Client: My target is a Sel1 repeat family protein from Ectothiorhodospiraceae: MAQAAYAIGRRYEMGDGVAMQMETAARFYRQAALRGLPEAQHALGFLHATGQGVPRSNELAVSWLQQAAENGHAEAQHNLGVMYAEGRGVEVDYQTAVKWFYQAAINGCGPAREWLESRSDEAITVG

The starting nanobody is: QVQLVESGGGLVQPGRSLRLSCAASGYTVSRYLLAWYRQAPGKQRELVASIFGYLFIRYADSVKGRFTISRDNGKNTVYLQMNSLKPEDTAVYYCNVPGKEYWGQGTQVTVSS

Structure prediction before any mutation:
């Protein structure tokens, strides 16, 4: 089950009842992510962005974050917005970034709502 | 020569709050991953929260909603705001870079009536 694999990955990422092992966490997250679980796709994107247990790659992080974001994961939507706003693993695209921040805010991501509110109070700025 | 110095621990009653600080030198907290860990007596060290630039903040399930990780780039410091503390939060708290061995002395948090 994708959710069971994700739960095991969380235990290894956090050291919950087992010693922390990021390579093992990544393997379990990958199993769940390939089956479409957004939480696992987001977690695997995090591990690639930071090089924990897998080679560091902003491009792979964006790929997994994209899938999680399309599946409605609010934190992934926010993080994908940052990737586009700052050009990490993708070319800078502020309109795409705003789209993802808006989706994240709708899905309850407070930081994304705050980002949008600060931009609406200011003239458009070069980022 | 990365150095990470934890402070802010103490003895508090259940339901109270503490704020831990992790002052870094030789490591730029605004650009890179930093995490809070804890280790209770007889238990393995566990990840509590992590922060990576403006991209990712992740929390252990047991602290989500009660703890907040943040940073002050001007002071090169990462914080852990711990609200609604419970006896099971009792541990030595450490900050470190995931995958590295920059462990300091840690700061003791004891939640007891």
């Amino acid at each position: 089950m994708a959710q069971a694999a994700y739960a095991i990955g969380r235990r290894y990422e956090m050291g919950d009842g087992v010693a922390m092992q990021m390579e093992t966490a990544a393997r379990f997250y990958r199993q769940a992510a390939l089956r479409g679980l957004p939480e696992a796709q987001h977690a695997l994107g995090f591990l690639h962005a930071t090089g924990q247990g897998v080679p560091r790659s902003n491009e792979l992080a964006v790929s997994w974050l994209q899938q999680a974001a399309e599946n409605g994961h609010a934190e992934a939507q926010h993080n994908l917005g940052v990737m586009y706003a700052e050009g990490r693993g993708v070319e800078v695209d502020y309109q795409t970034a705003v789209k993802w921040f808006y989706q994240a805010a709708i899905n309850g991501c407070g930081p994304a709502r705050e980002w949008l509110e600060s931009r609406s109070d200011e003239a458009i700025t070069v980022g | 020569q990365v150095q990470l110095v934890e402070s802010g621990g103490g003895l508090v009653q259940p339901g109270r709050s503490l704020r831990l600080s992790c002052a870094a030198s030789g490591y730029t907290v605004s650009r890179y991953l930093l995490a809070w860990y804890r280790q209770a007596p007889g238990k393995q060290r566990e990840l509590v929260a992590s922060i990576f630039g403006y991209l990712f903040i992740r929390y252990a399930d047991s602290v989500k909603g009660r703890f907040t990780i943040s940073r002050d780039n001007g002071k090169n410091t990462v914080y852990l705001q711990m609200n609604s503390l419970k006896p099971e939060d009792t541990a030595v708290y450490y900050c470190n870079v995931p995958g590295k061995e920059y462990w300091g002395q840690g700061t003791q948090v004891t939640v007891s009536s």

Where does it sit?

Consultant: On a mostly helical surface. Its CDR2 loop lies against target H42, F46, T50 and their neighbors, while its framework reaches target M14 and M20. Numbering is sequential along each chain, not by an antibody scheme. All structures and binding changes here are computed predictions, not measurements.

Client: What does F56E in CDR2 do?

Consultant: It ranks far worse than the start, with no reliable placement on the target. Binder F56 rests among target H42, F46, A49, L65 and N79. Burying a charge in this largely nonpolar pocket is probably costly.

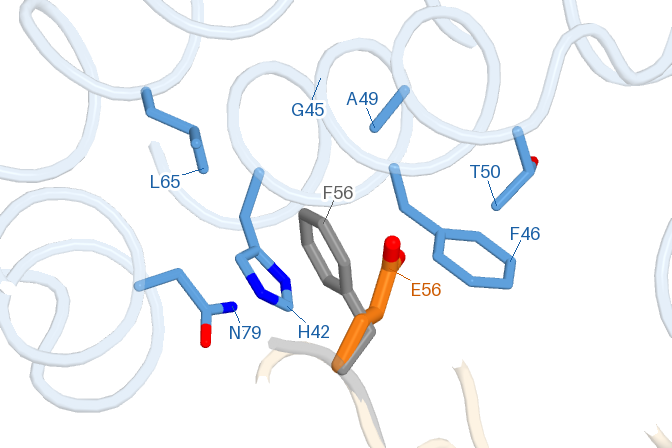
F56E overlaid on the starting pose near target H42, F46 and L65, with the old side chain gray, the new one orange and target residues blue. Dashes in these pictures mark polar contacts in a single prediction; the text counts only contacts that most of the models share.

Client: And R58H/Y59E, further along CDR2?

Consultant: Far worse, and the pose is uncertain. Binder R58 forms a salt bridge with target E13, hydrogen-bonds to H42 and lies against A43 and F46, though near the like-charged R10. Binder Y59 bonds to target R10 through its backbone. Shorter, mostly neutral histidine probably cannot keep the bridge, but the two edits can't be separated.

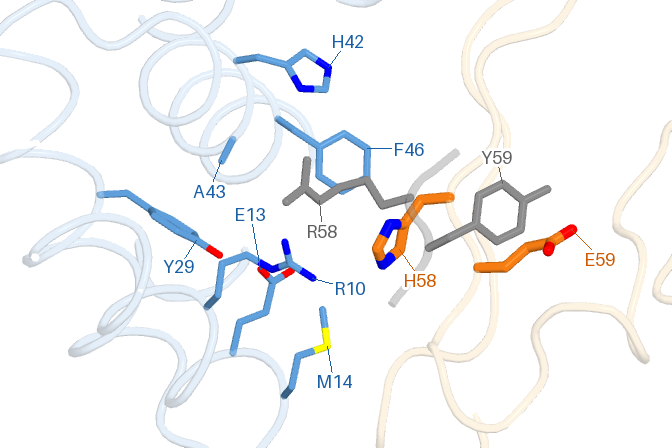
R58H/Y59E beside target R10, E13 and H42.

Client: What about R58L alone?

Consultant: That ranks far worse and has no dependable pose. Leucine offers nonpolar surface but nothing for target E13 or H42, suggesting that arginine's charged tip matters.

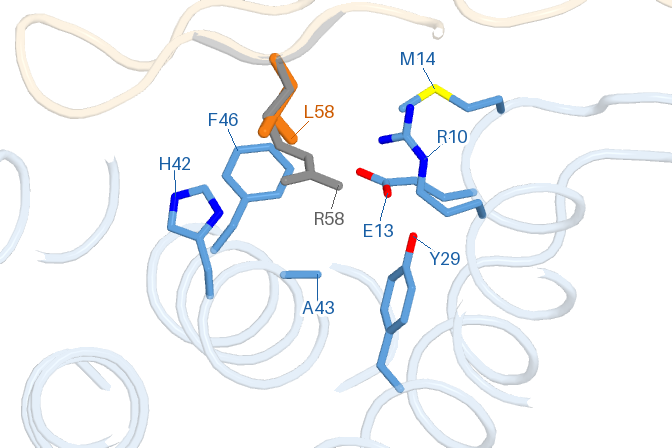
R58L on the starting pose, near target E13, H42 and F46.

Client: How does L55N/R58Y fare?

Consultant: It ranks far below the current lead, still the start, and its placement is unclear. Binder L55 in CDR2 touches target V82, M83 and R88, with a backbone bond to N79. Asparagine is less hydrophobic and tyrosine is uncharged, so either could hurt.

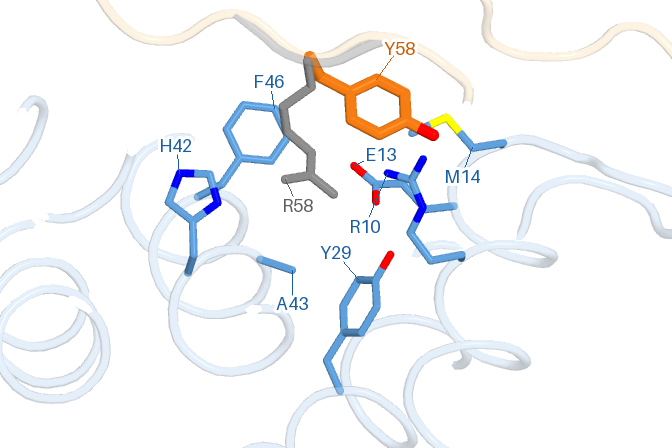
The R58Y edit on the starting pose, near target E13, H42 and F46.

Client: And L55N/R58Q?

Consultant: Far worse, again without a trustworthy pose. Glutamine can hydrogen-bond but cannot form a salt bridge with target E13. Its effect is entangled with that of L55N.

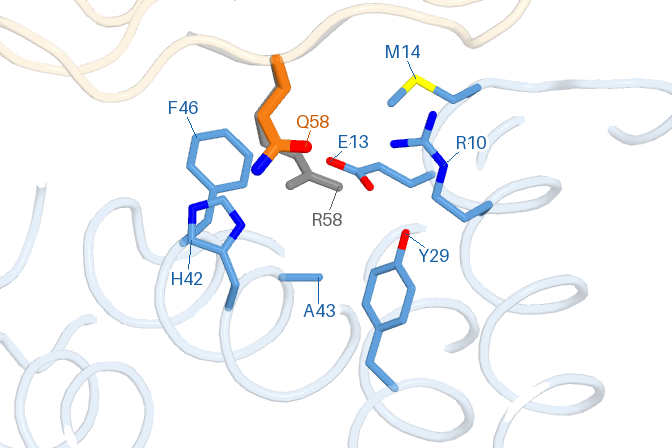
The R58Q edit on the starting pose, near target R10, E13 and H42.

Client: What happens with F52L in CDR2?

Consultant: The ranking is about the same, so the current lead stays. Binder F52 leans on target T50, which leucine only grazes, and binder L33 in CDR1 loses target Q52. The aromatic ring seems dispensable.

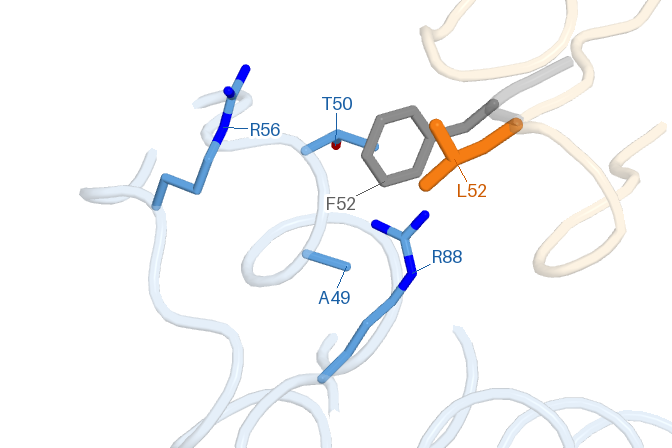
F52L beside target T50, R56 and R88.

Client: And R58S?

Consultant: It ranks worse, with an uncertain pose. Serine is presumably too short to reach target E13 or cover F46. The contacts don't explain why it suffers less than leucine.

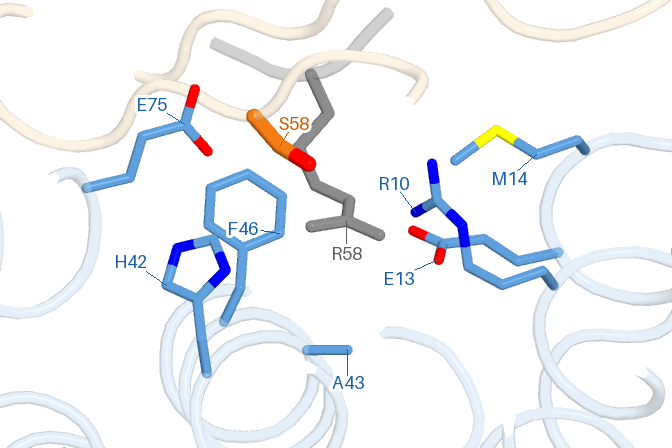
R58S beside target E13, H42 and F46.

Client: What about F52M?

Consultant: It ranks roughly level and isn't kept. Methionine preserves the contact with target T50. Binder R58 trades its hydrogen bond to target H42 for one to Y29, and binder L55 and A60 add contacts with target N79 and M14, to no clear net benefit.

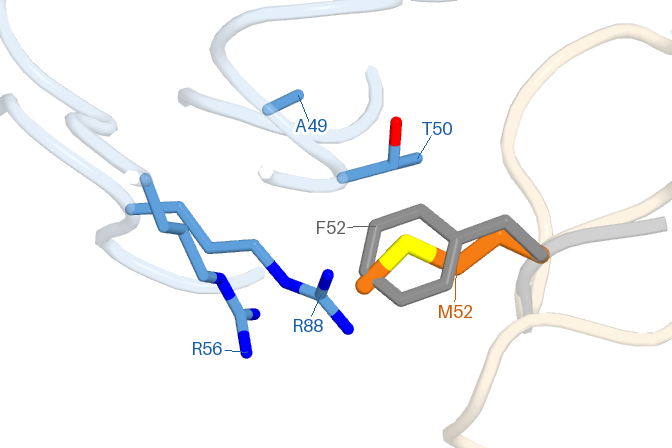
F52M beside target A49, T50 and R56.

Client: And F52S/R58L?

Consultant: The pair ranks far worse and cannot be placed reliably. R58L does that by itself, so we learn little about serine at binder position 52.

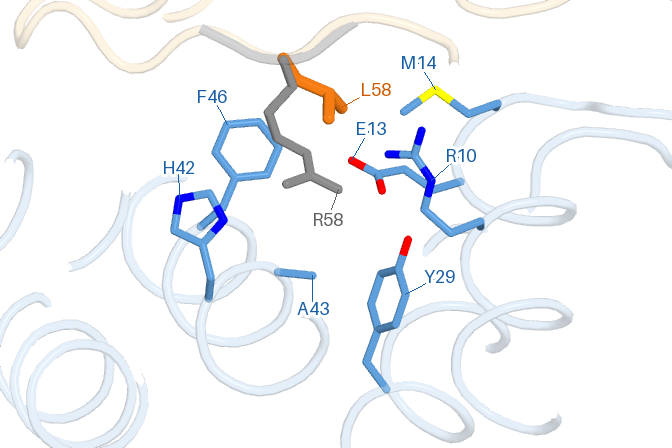
The R58L edit on the starting pose, near target E13, A43 and F46.

Client: How about F52I?

Consultant: This mutant ranks far worse, with no settled pose. Leucine and methionine are tolerated beside target T50, so shape is the likelier cause. Isoleucine branches next to the backbone and may crowd the loop.

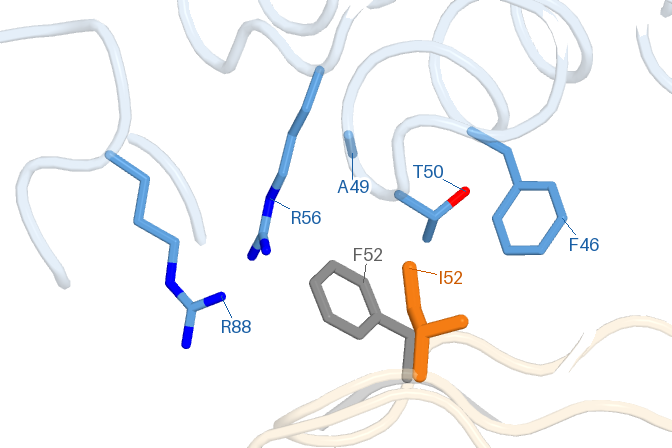
F52I on the starting pose, near target F46, T50 and R88.

Client: What does R58N/Y59W give?

Consultant: A far worse ranking and a doubtful pose. Asparagine lacks the charge and reach that arginine offers target E13. Tryptophan could in principle keep the backbone bond to target R10, but its own effect is unknown.

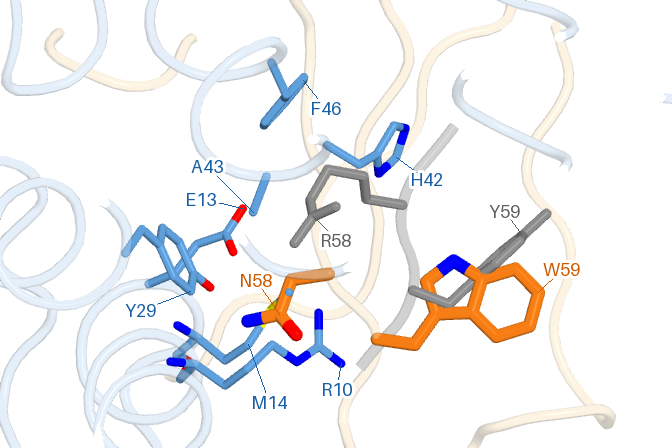
R58N/Y59W on the starting pose, near target R10, E13 and H42.

Client: And L55S?

Consultant: It ranks worse. The backbone bond moves from target N79 to H78, and the contacts with V82, M83 and R88 disappear. Serine probably covers too little of this surface.

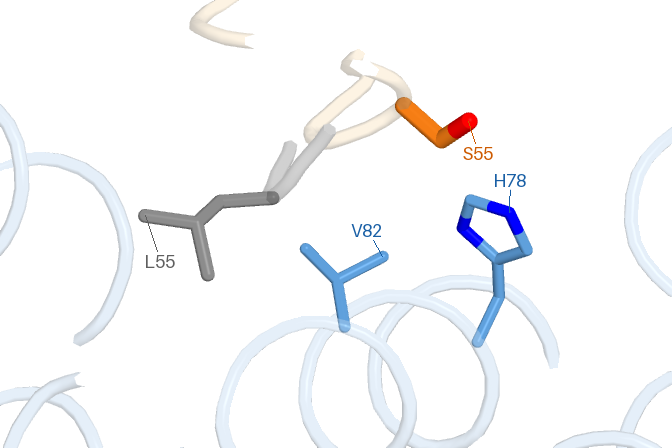
L55S near target H78 and V82, with the old binder laid onto the new pose.

Client: What about F56V/Y59F?

Consultant: Far worse, and the model cannot settle on a placement. Valine probably underfills the pocket by target F46 and L65. Y59F removes only a hydroxyl, although no mutant tests it alone.

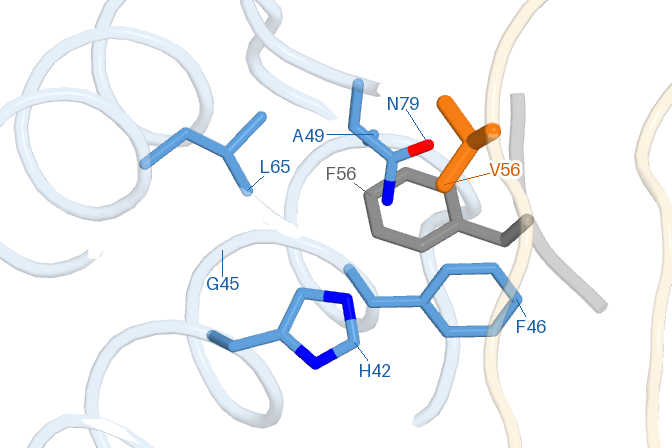
The F56V edit beside target H42, F46 and L65.

Client: And S50Q/L55W, both in CDR2?

Consultant: That ranks far better and becomes the current lead. Binder S50 hardly reaches target F46, whereas glutamine lies against it and hydrogen-bonds to target Q52. Binder W55 keeps target V82, swaps M83 and R88 for E114 and W115, and bonds to H78 through its backbone.

Binder F56 gains target V82, binder F52 gains target R88, and binder Y59 makes a backbone bond to target E75. Binder R58 loses its bond to target H42 but escapes the like-charged R10, and binder Y37 leaves target M20. The larger side chains plausibly fill the interface more fully, though neither earns the credit alone.

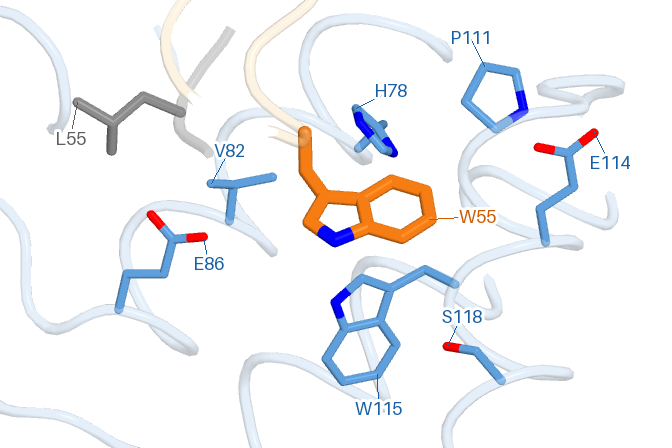
The L55W edit near target V82, E114 and W115, with the old binder laid onto the new pose.

Client: What does F52E do on that background?

Consultant: It ranks better and is carried forward. In the S50Q/L55W design, the phenylalanine touches target T50, R56 and R88. Glutamate keeps T50 and forms salt bridges with both arginines, which likely explains the gain. Binder P98 also picks up target Q52, while binder Y59 loses its packing against target E75.

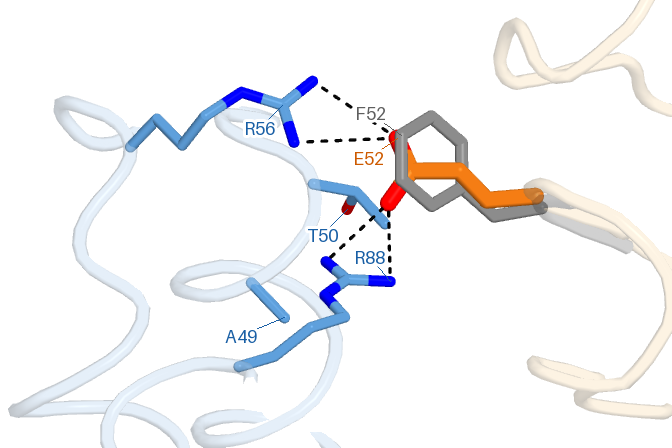
F52E beside target T50, R56 and R88.

Client: And W55S/R58Y?

Consultant: It ranks far worse than the current lead. Serine keeps the backbone bond to target H78 but gives up V82, E114 and W115. Tyrosine still touches target H42, A43 and F46 and hydrogen-bonds to R10 and E13, yet the salt bridge is gone. Both losses may contribute.

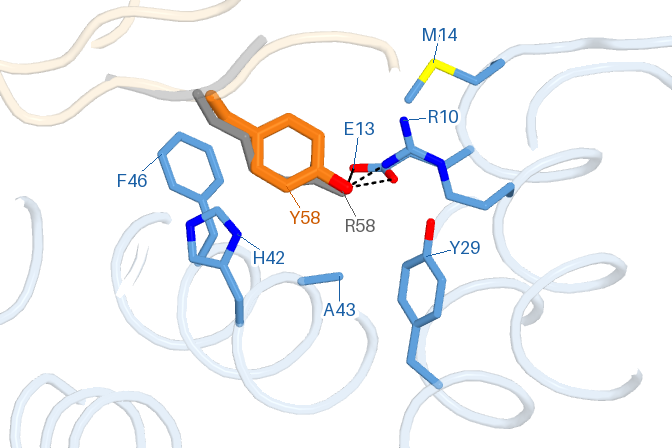
The R58Y edit beside target R10, E13 and F46.

Client: How does F56Y fare?

Consultant: Far worse. In the current lead, binder F56 nestles among target F46, A49, T50, L65, N79, V82 and M83. Tyrosine merely brushes F46 and N79, and binder E52 loses target T50. The pocket apparently cannot accommodate the added hydroxyl.

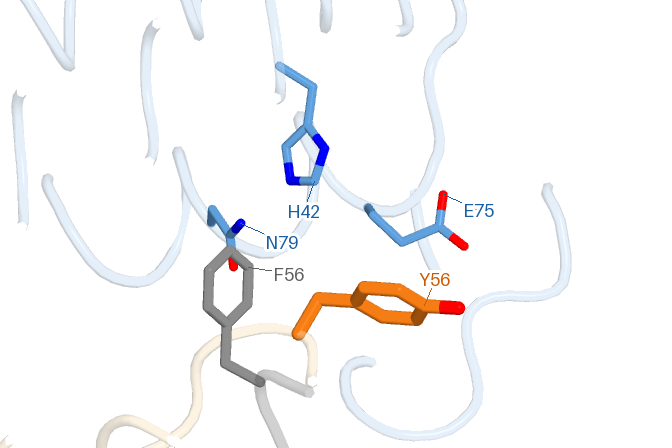
F56Y near target H42, E75 and N79, with the old binder laid onto the new pose.

Client: And Q50R?

Consultant: This ranks better and becomes the current lead. Arginine retains glutamine's contact with target F46 and hydrogen bond to Q52, and adds a salt bridge to E13, the likely source of the gain. Binder R58 regains its bond to target H42, while binder E52 and P98 lose target T50 and Q52, respectively.

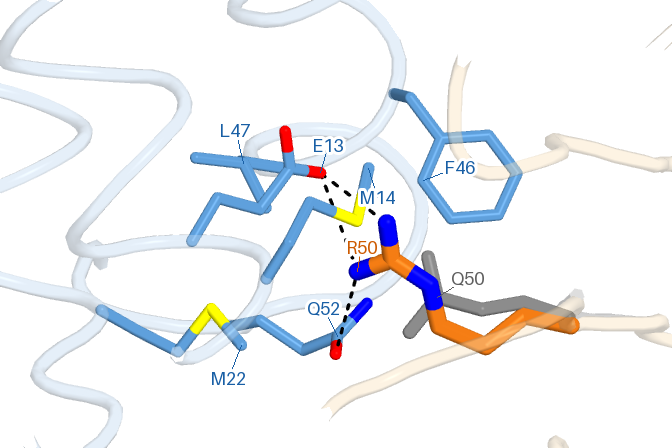
Q50R beside target E13, F46 and Q52.

Client: Which design is best overall?

Consultant: The one carrying S50R/F52E/L55W. It ranks far better than the start, and its predicted interface is confident.

Its sequence is: QVQLVESGGGLVQPGRSLRLSCAASGYTVSRYLLAWYRQAPGKQRELVARIEGYWFIRYADSVKGRFTISRDNGKNTVYLQMNSLKPEDTAVYYCNVPGKEYWGQGTQVTVSS

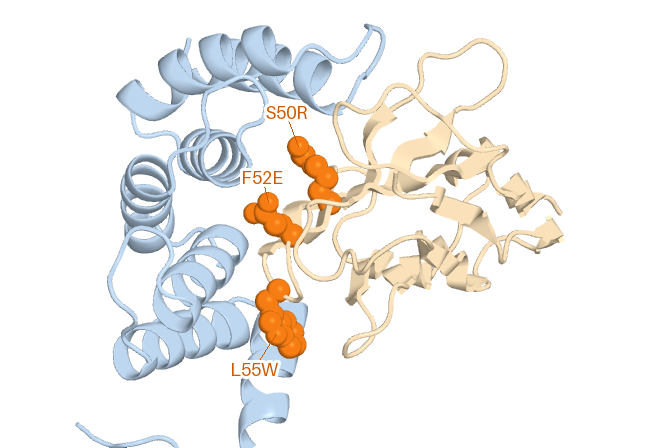
The final complex, with the target pale blue, the binder pale orange and side chains that differ from the start as orange spheres.

Client: So what does this target want from a binder?

Consultant: The predictions favor a CDR2 that combines close nonpolar packing with matched charges. Keep phenylalanine at binder position 56 for the pocket around target F46, A49 and L65. Use arginines at binder positions 50 and 58 to pair with target E13, and glutamate at 52 to meet target R56 and R88. At binder position 55, tryptophan covers target V82, E114 and W115, although its benefit is seen only together with S50Q.

Avoid a charge or hydroxyl at binder position 56, serine at 55 and isoleucine at 52. Leave binder R58 in place, since every mutant replacing it ranks worse.